Researcher: The target is a cupin type-2 domain-containing protein: MNKENLTKKLKEEGFVNVYEWHDEPDTEYPEHAHKGAAALYILEGGVALDIGDEKIELREGDRFDVPAGKSHTAKVGSTGCIFLVGEMIEGDS

The starting binder is a nanobody: DVQLQESGGGLVQAGGSLRLSCAASGSSISSYYVGWWRQAPGKEREFVARIRVGRSPLLADSVKGRFTISIDSAENTLALQMNRLKPEDTAVYYCFAFQFGLYWGQGTQVTVSS

A model of the two together, with the target as the first chain:
């Protein structure tokens, strides 16, 4: 599925912000959470998540949705990661 | 959650300079990618620049050589120095922070008159 079709699909699912993000190799995100749910599509490279008691490794072609308010950490792989990100905005617009 | 507040927008003549500032609260920005997007009338939002502590900044091709992004970890702020402004730079400029999701400011208007 190409990026244009993925973007349209995410908007149809209710994600109001859809964008591409390019992370550098070995980027680390400490434990954090978001107000709204986020959909992550891996376009290139990979990222490892610690969420809840699970360790989840995402690679090209994988999708993972981070629930609203769910705390997690992330570490980008040694070749970087390119994601398509969809975000829902929680609360009043 | 991080909260972001932009300042420094305004009206400036073409060729002039303007410095935008973004103050962050609620979290230290040292663990985020931070930066600026802009949205011109009738257009989609456009990436302008980003930076992270310890990393080289990334700027959009359309602003390279004219804009500089910087971060002040001690003050928990970031800045966008905009030089040699063109009417095409007219837009609302949004501060953002990214940590597997985007946090936004409310935006500050920059208007460049010819």
């Amino acid at each position: 599925m190409n990026k244009e079709n993925l973007t349209k699909k995410l908007k149809e699912e209710g994600f109001v912000n859809v964008y591409e993000w390019h992370d550098e190799p070995d980027t680390e995100y400490p434990e954090h959470a978001h107000k709204g749910a986020a959909a992550l599509y891996i376009l290139e490279g990979g990222v490892a998540l610690d969420i809840g008691d699970e360790k989840i490794e995402l690679r090209e072609g994988d999708r993972f949705d981070v629930p609203a308010g769910k705390s997690h950490t992330a570490k980008v792989g040694s070749t970087g990661c390119i994601f398509l990100v969809g975000e829902m905005i929680e609360g009043d617009s | 959650d991080v909260q972001l507040q932009e300042s420094g927008g305004g009206l400036v003549q073409a060729g002039g300079s303007l410095r935008l500032s973004c103050a962050a609260s609620g979290s230290s920005i040292s663990s985020y990618y931070v930066g600026w997007w802009r949205q011109a009338p009738g257009k989609e939002r456009e990436f302008v620049a980003r930076i992270r502590v310890g990393r080289s900044p990334l700027l959009a091709d359309s602003v390279k050589g004219r804009f500089t992004i910087s971060i002040d970890s001690a003050e928990n702020t970031l800045a966008l120095q905009m030089n040699r402004l063109k009417p095409e730079d007219t837009a609302v400029y949004y501060c953002f922070a990214f940590q597997f999701g985007l946090y936004w400011g409310q935006g500050t208007q920059v208007t460049v008159s010819s």

Where do they meet?

Modeller: Numbering each chain sequentially, without an antibody scheme, the nanobody's CDR3 lies against target Tyr19, Trp21 and Tyr29 and reaches a hydrophobic pocket around target Leu40 and Phe83. CDR1 and CDR2 make polar contacts along the target's His22 to Glu28 stretch. All structures and binding effects here are computed, and none has been checked by experiment.

Researcher: What does the first step, L102R in CDR3, do?

Modeller: It is predicted to impair binding. Binder Leu102 rests against target Tyr19, and its backbone hydrogen-bonds to Tyr19 and Glu87. The arginine variant cannot be placed reliably, perhaps because a charged side chain suits that aromatic surface poorly. The starting sequence remains the working design.

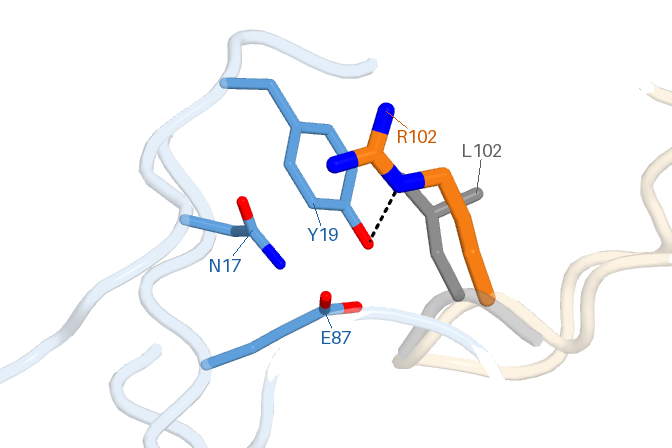
L102R beside target Tyr19 and Glu87, with the old side chain gray, the new one orange and target residues blue. These views use one predicted model apiece and draw its polar contacts as dashes; the text counts only contacts that most of the models share.

Researcher: And F100L, in the same loop?

Modeller: A predicted gain, so it enters the working design. Binder Phe100 contacts target Tyr29, His32, Leu40, Val47, Leu49, Ala74 and Phe83. Leucine keeps Tyr29, Phe83 and the backbone hydrogen bond to target His34, while binder Arg55 loses its bond to target Thr27. These reduced contacts don't explain the gain, though a smaller hydrophobic group may fit more comfortably.

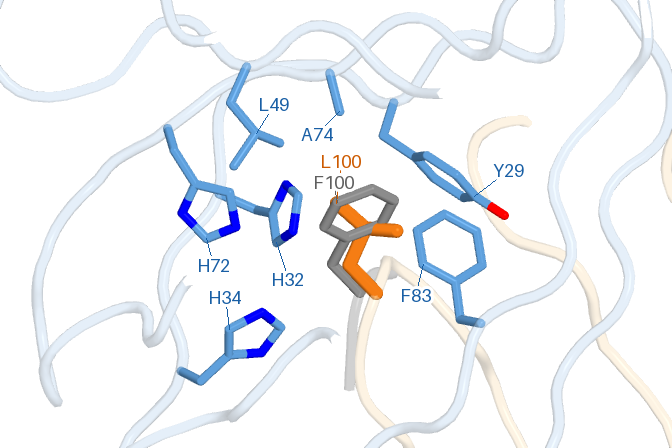
F100L among target Tyr29, His32, His34 and Phe83.

Researcher: What about R52A in CDR2?

Modeller: The modelled interface deteriorates sharply. Binder Arg52 hydrogen-bonds to the backbone of target Glu28. Alanine's methyl group cannot do that, and the variant has no dependable binding mode, suggesting that the long donor helps anchor CDR2.

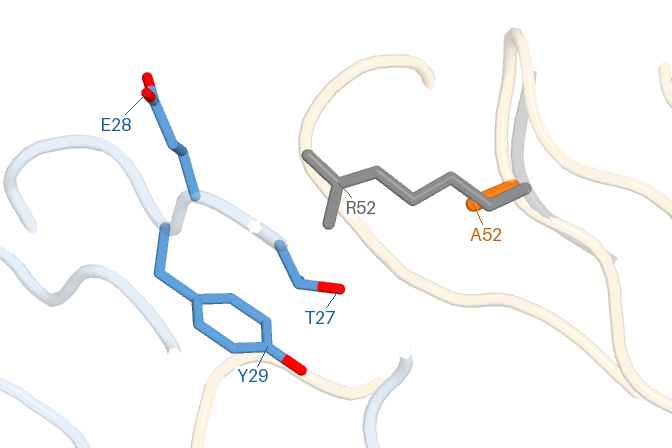
R52A near target Thr27, Glu28 and Tyr29.

Researcher: How do F96W and F98L fare together?

Modeller: They bring a large predicted loss. Both CDR3 phenylalanines touch target Trp21, and Phe98 also meets target Tyr19 and Tyr29. The variant's placement is uncertain. Crowding at 96 or the missing ring at 98 could be responsible.

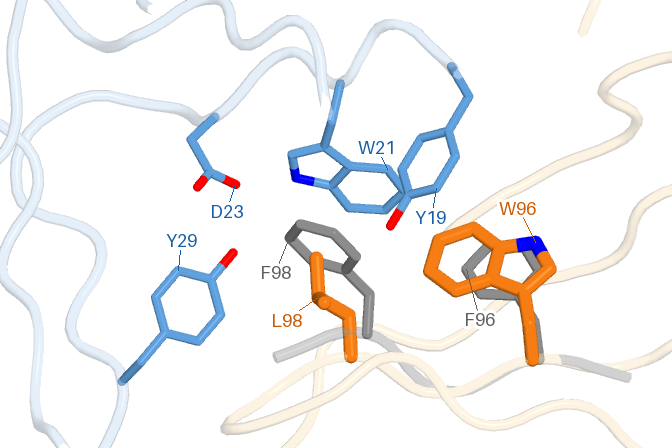
F96W and F98L overlaid on the earlier design's pose, with target Tyr19, Trp21 and Tyr29.

Researcher: And F98N with L100I?

Modeller: That pair is predicted to impair binding severely, and no convincing complex emerges. Asparagine puts a small amide where binder Phe98 meets the target's aromatic cluster. Isoleucine changes the branching where binder Leu100 meets target Tyr29 and Phe83. Their effects cannot be separated.

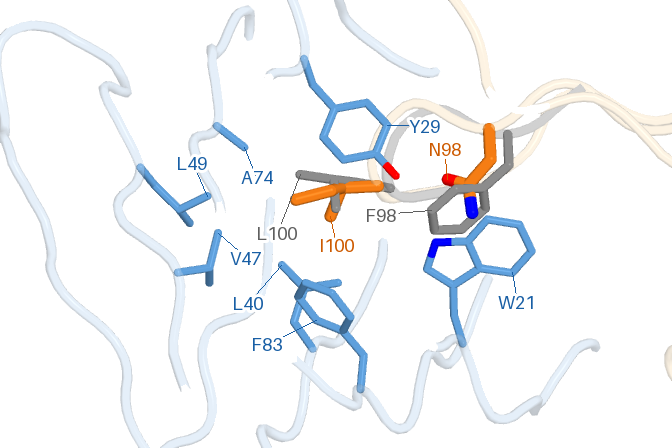
F98N and L100I with target Trp21, Tyr29, Leu40 and Phe83.

Researcher: What happens with Y33L in CDR1 plus F98Y?

Modeller: Predicted binding falls steeply. Binder Tyr33 lays its ring against target Trp21 and Tyr29 and hydrogen-bonds to Glu24 and Thr27. Leucine has neither ring nor hydroxyl, while tyrosine at 98 adds a hydroxyl within the aromatic cluster. Either might explain why the variant lacks a reliable fit.

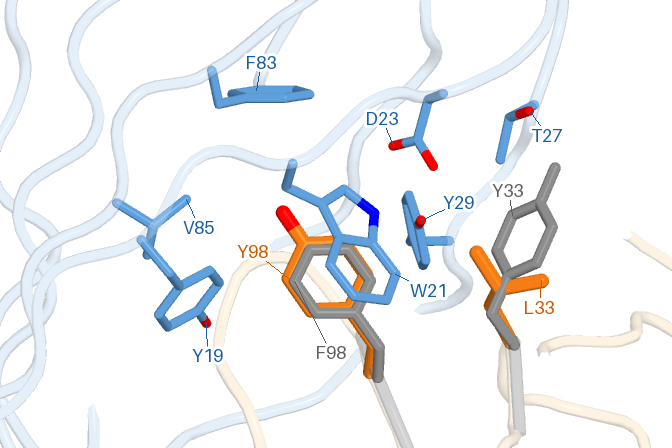
Y33L and F98Y with target Tyr19, Trp21, Thr27 and Tyr29.

Researcher: Suppose L100F is combined with L102F?

Modeller: The result is a predicted loss, so both leucines stay. Binder Phe100 regains most of its pocket contacts. Phe102 touches target Tyr19 and Trp21 but lacks leucine's backbone bonds to Tyr19 and Glu87. Elsewhere, binder Phe98 trades target Tyr19 for Phe83, binder Trp37 meets Tyr19, and binder Arg55 regains target Thr27. The extra packing may not repay the lost backbone bonds.

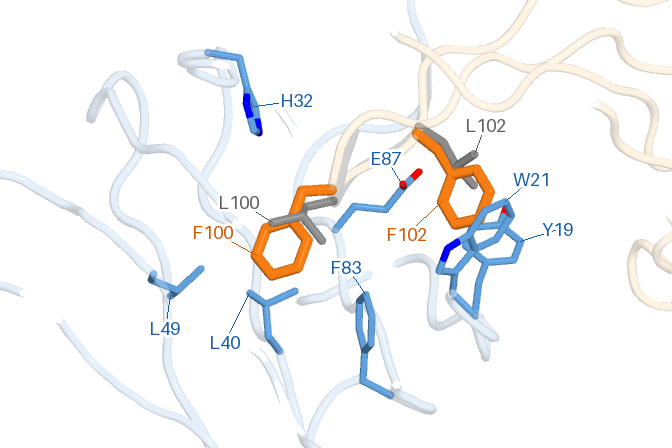
L100F and L102F with target Tyr19, Trp21, Leu40 and Phe83.

Researcher: What does L100G do?

Modeller: It is predicted to weaken binding greatly. Glycine removes the side chain lying against target Tyr29 and Phe83, and the binder's position becomes uncertain. An emptied pocket and a more flexible loop are both plausible causes.

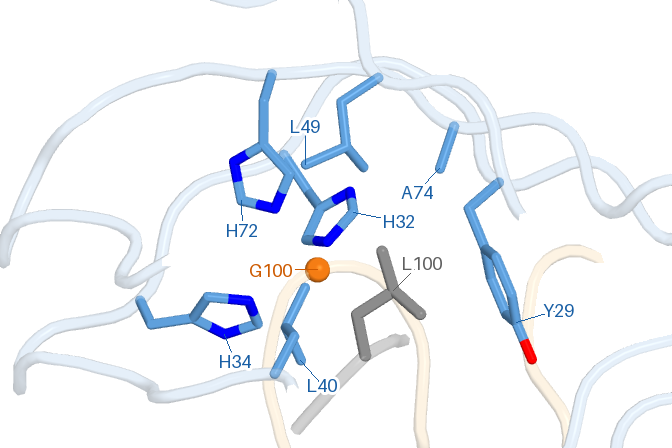
L100G overlaid on the earlier design's pose, with target Tyr29, His32 and Leu40.

Researcher: And F98V alone?

Modeller: A large predicted loss, with no trustworthy arrangement of the complex. This mutation isolates binder position 98. Valine is hydrophobic, but probably too short to replace a ring spanning target Tyr19, Trp21 and Tyr29.

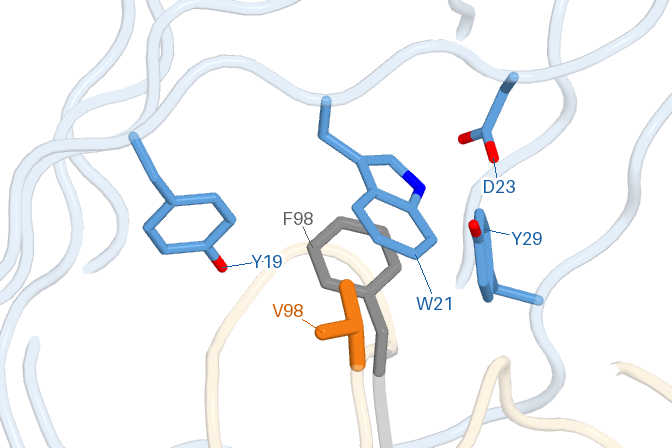
F98V facing target Tyr19, Trp21 and Tyr29.

Researcher: How about Y103N, at the end of CDR3?

Modeller: The modelled interface deteriorates. Binder Tyr103 hydrogen-bonds to the backbone of target Ala33, whereas asparagine makes no persistent contact, presumably for lack of reach. Binder Gln99 also loses its backbone bond to target His34. The working design still carries only F100L.

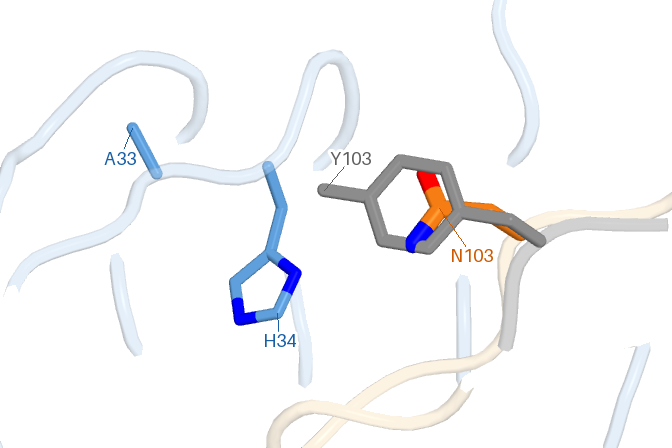
Y103N near target Ala33 and His34.

Researcher: What comes of Y32F with G101Y?

Modeller: The modelled interface improves, and both mutations join the working design. Binder Gly101 only grazes target Tyr19, His34 and Glu87, while tyrosine settles against His34, Gly36 and Glu87. The bonds from binder Gln99 to target His34 and binder Tyr103 to target Ala33 disappear. Binder residue 32, in CDR1, has no lasting contact in either form, so new packing at 101 is the likelier cause, although this step doesn't isolate it.

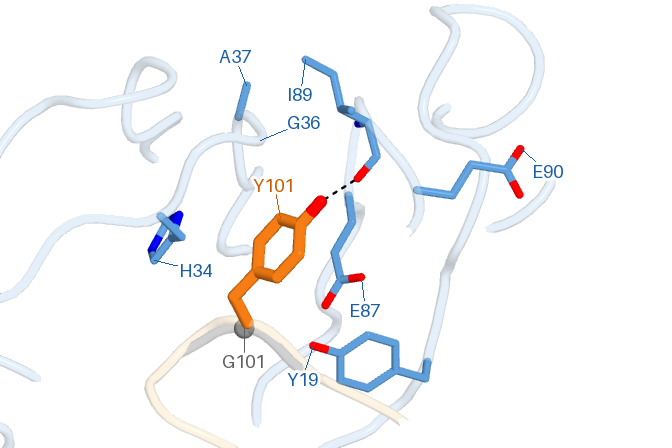
G101Y beside target His34, Gly36 and Glu87.

Researcher: Then what does Y101I do?

Modeller: Predicted binding is essentially unchanged, and tyrosine stays. Isoleucine keeps target His34 and Glu87 but gives up Gly36. Binder Leu100 picks up target His32, while binder Tyr33 loses target Tyr29. A bulky aliphatic group apparently serves about as well as a ring here.

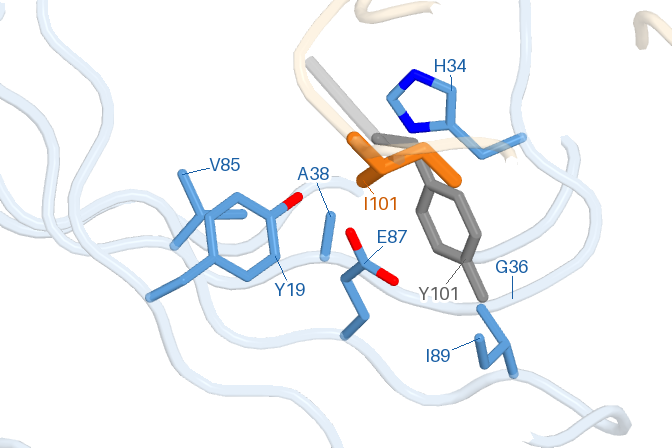
Y101I with target His34, Gly36 and Glu87.

Researcher: And Y101N?

Modeller: That is predicted to impair binding heavily. Tyrosine's packing against target His34, Gly36 and Glu87 gives way to an ill-defined complex. Since even glycine allows a defined fit in earlier designs, the trouble may be the cost of burying a polar amide, beyond any loss of bulk.

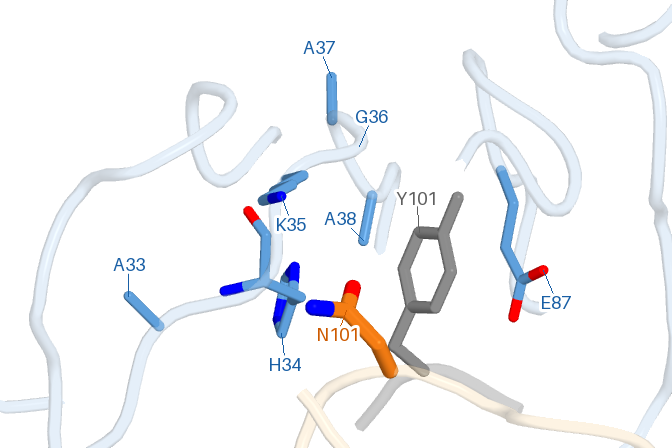
Y101N overlaid on the earlier design's pose, with target His34, Gly36 and Glu87.

Researcher: What about F98D together with Y101H?

Modeller: The predicted loss is large, and the new contacts cannot be assigned. Aspartate brings a charge to where binder Phe98 meets the target's aromatic rings. Histidine puts a smaller, more polar ring where Tyr101 meets target His34 and Glu87. Both could contribute.

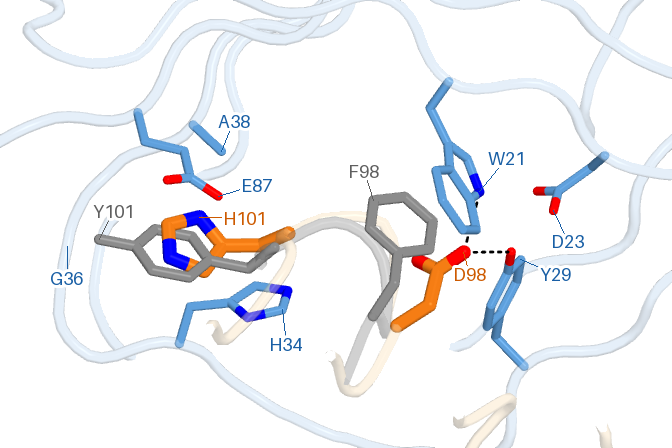
F98D and Y101H with target Trp21, Tyr29, His34 and Glu87.

Researcher: How does L100Q fare?

Modeller: Modelled binding deteriorates greatly. Binder Leu100 sits against target Tyr29 and Phe83, but the glutamine variant finds no credible placement. The two side chains are similar in size, which suggests that this pocket needs nonpolar character.

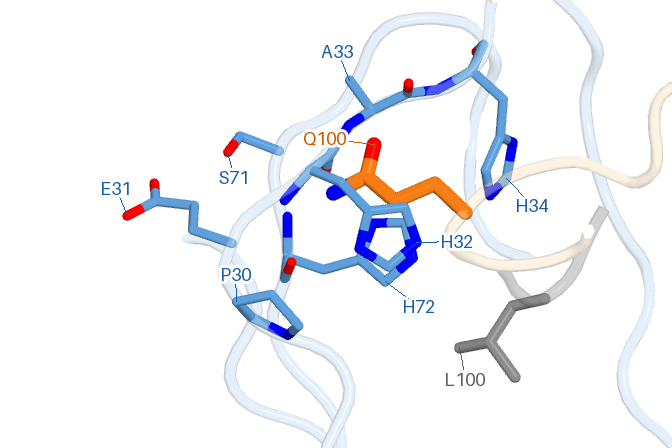
L100Q overlaid on the earlier design's pose, with target His32, His34 and His72.

Researcher: And Q99D with Y101G?

Modeller: Another large predicted loss, leaving the binding mode unresolved. Binder Gln99 lies against target Tyr29 and His32, with a backbone bond to His32. Aspartate is shorter and charged, while glycine removes Tyr101's packing around target His34. Neither mutation can be blamed alone.

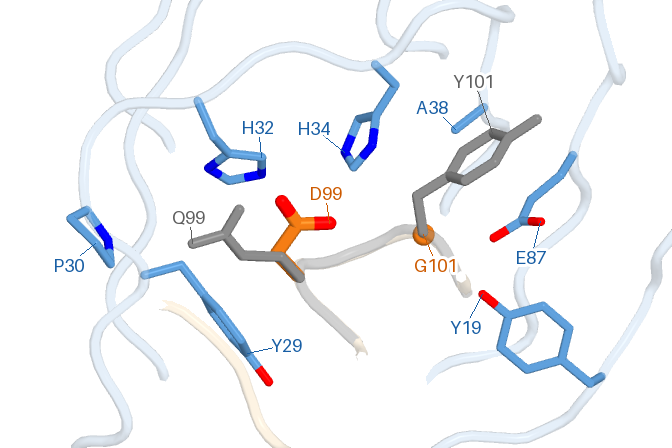
Q99D and Y101G with target Tyr29, His32, His34 and Glu87.

Researcher: What do F98W and L102F do together?

Modeller: They are predicted to improve binding greatly, and both enter the working design. Binder Trp98 keeps phenylalanine's contacts with target Tyr19, Trp21 and Tyr29, reaches Phe83, and hydrogen-bonds to Tyr19. Binder Phe102 adds target Trp21 to its Tyr19 packing, keeping the backbone bond to Glu87 but losing that to Tyr19. Binder Tyr33, Arg52 and Gln99 gain contacts with target Asp23, Thr27 and His34, respectively, while binder Asp1 loses a salt bridge to target Lys35.

The larger rings plausibly fill the aromatic cluster better, with the indole also offering a hydrogen-bond donor. The credit belongs to the pair, and L102F may depend on its neighbours, given the predicted loss alongside L100F.

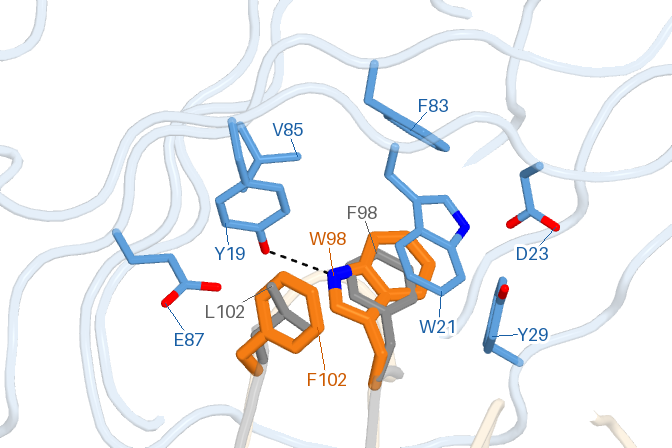
F98W and L102F among target Tyr19, Trp21, Tyr29, Phe83 and Glu87.

Researcher: What about R52N with Y103S?

Modeller: The modelled interface deteriorates substantially, so neither is kept. Binder Arg52 contacts target Thr27 and the Glu28 backbone, and binder Tyr103 now leans on target Lys35. Neither replacement holds a contact, probably because both are too short. Binder Tyr33 swaps its bond to target Asp23 for one to the Glu24 backbone, binder Gln99 loses its bond to target His34, and binder Phe102 gains packing against target Glu87.

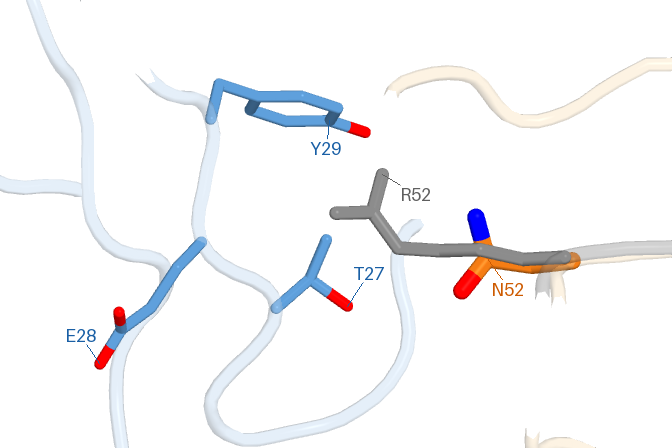
R52N near target Thr27, Glu28 and Tyr29.

Researcher: And Y33R with R55S?

Modeller: A steep predicted loss, with no reliable docking geometry. Arginine at 33 might complement target Asp23 and Glu24, but it sacrifices the ring against Trp21 and Tyr29. Serine removes binder Arg55's salt bridge to target Glu24 and probably cannot reach its hydrogen-bond partners, Pro25 and Thr27. Either change could account for the result, and both are discarded.

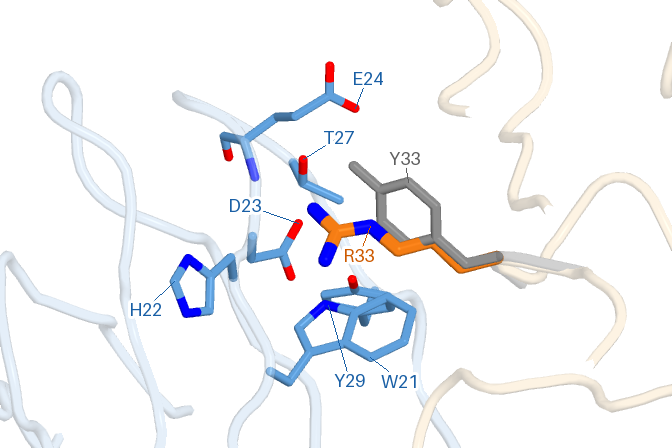
Y33R overlaid on the earlier design's pose, with target Trp21, Asp23, Glu24 and Tyr29.

Researcher: Which design comes out best overall?

Modeller: The one carrying Y32F, F98W, F100L, G101Y and L102F. Its interface is modelled with confidence, and its predicted binding is far better than the starting nanobody's.

Its sequence is: DVQLQESGGGLVQAGGSLRLSCAASGSSISSFYVGWWRQAPGKEREFVARIRVGRSPLLADSVKGRFTISIDSAENTLALQMNRLKPEDTAVYYCFAWQLYFYWGQGTQVTVSS

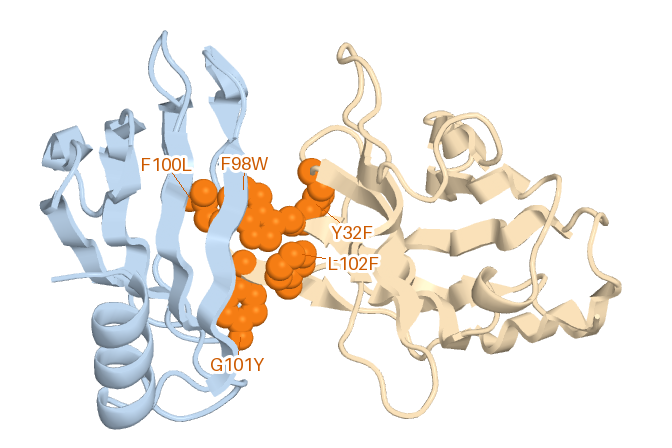
The final complex, with the target pale blue, the binder pale orange and side chains that differ from the start as orange spheres.

Researcher: So what does this target want from a binder?

Modeller: The predictions favor a hydrophobic CDR3 shaped to the target's aromatic surface. Binder Trp98 and Phe102 together, with Phe96 alongside, cover the region around target Tyr19 and Trp21. At binder position 100, leucine is preferred to phenylalanine, and in the final model it meets target Tyr29, Leu40 and Phe83. Position 101 accepts tyrosine or isoleucine, with the final tyrosine also bonding to the backbones of target Gly36 and Met88.

Around that core, they favor keeping side chains with reach and hydrogen-bonding ability: binder Tyr33, Arg52 and Arg55 along the target's acidic Asp23 to Glu28 stretch, and Gln99 and Tyr103 at its His32 to Lys35 loop. Of these, only Arg52 and Tyr103 are supported by single mutations. The predictions argue against shortening those two, and against a small side chain at 98, glycine or glutamine at 100, asparagine at 101 and arginine at 102.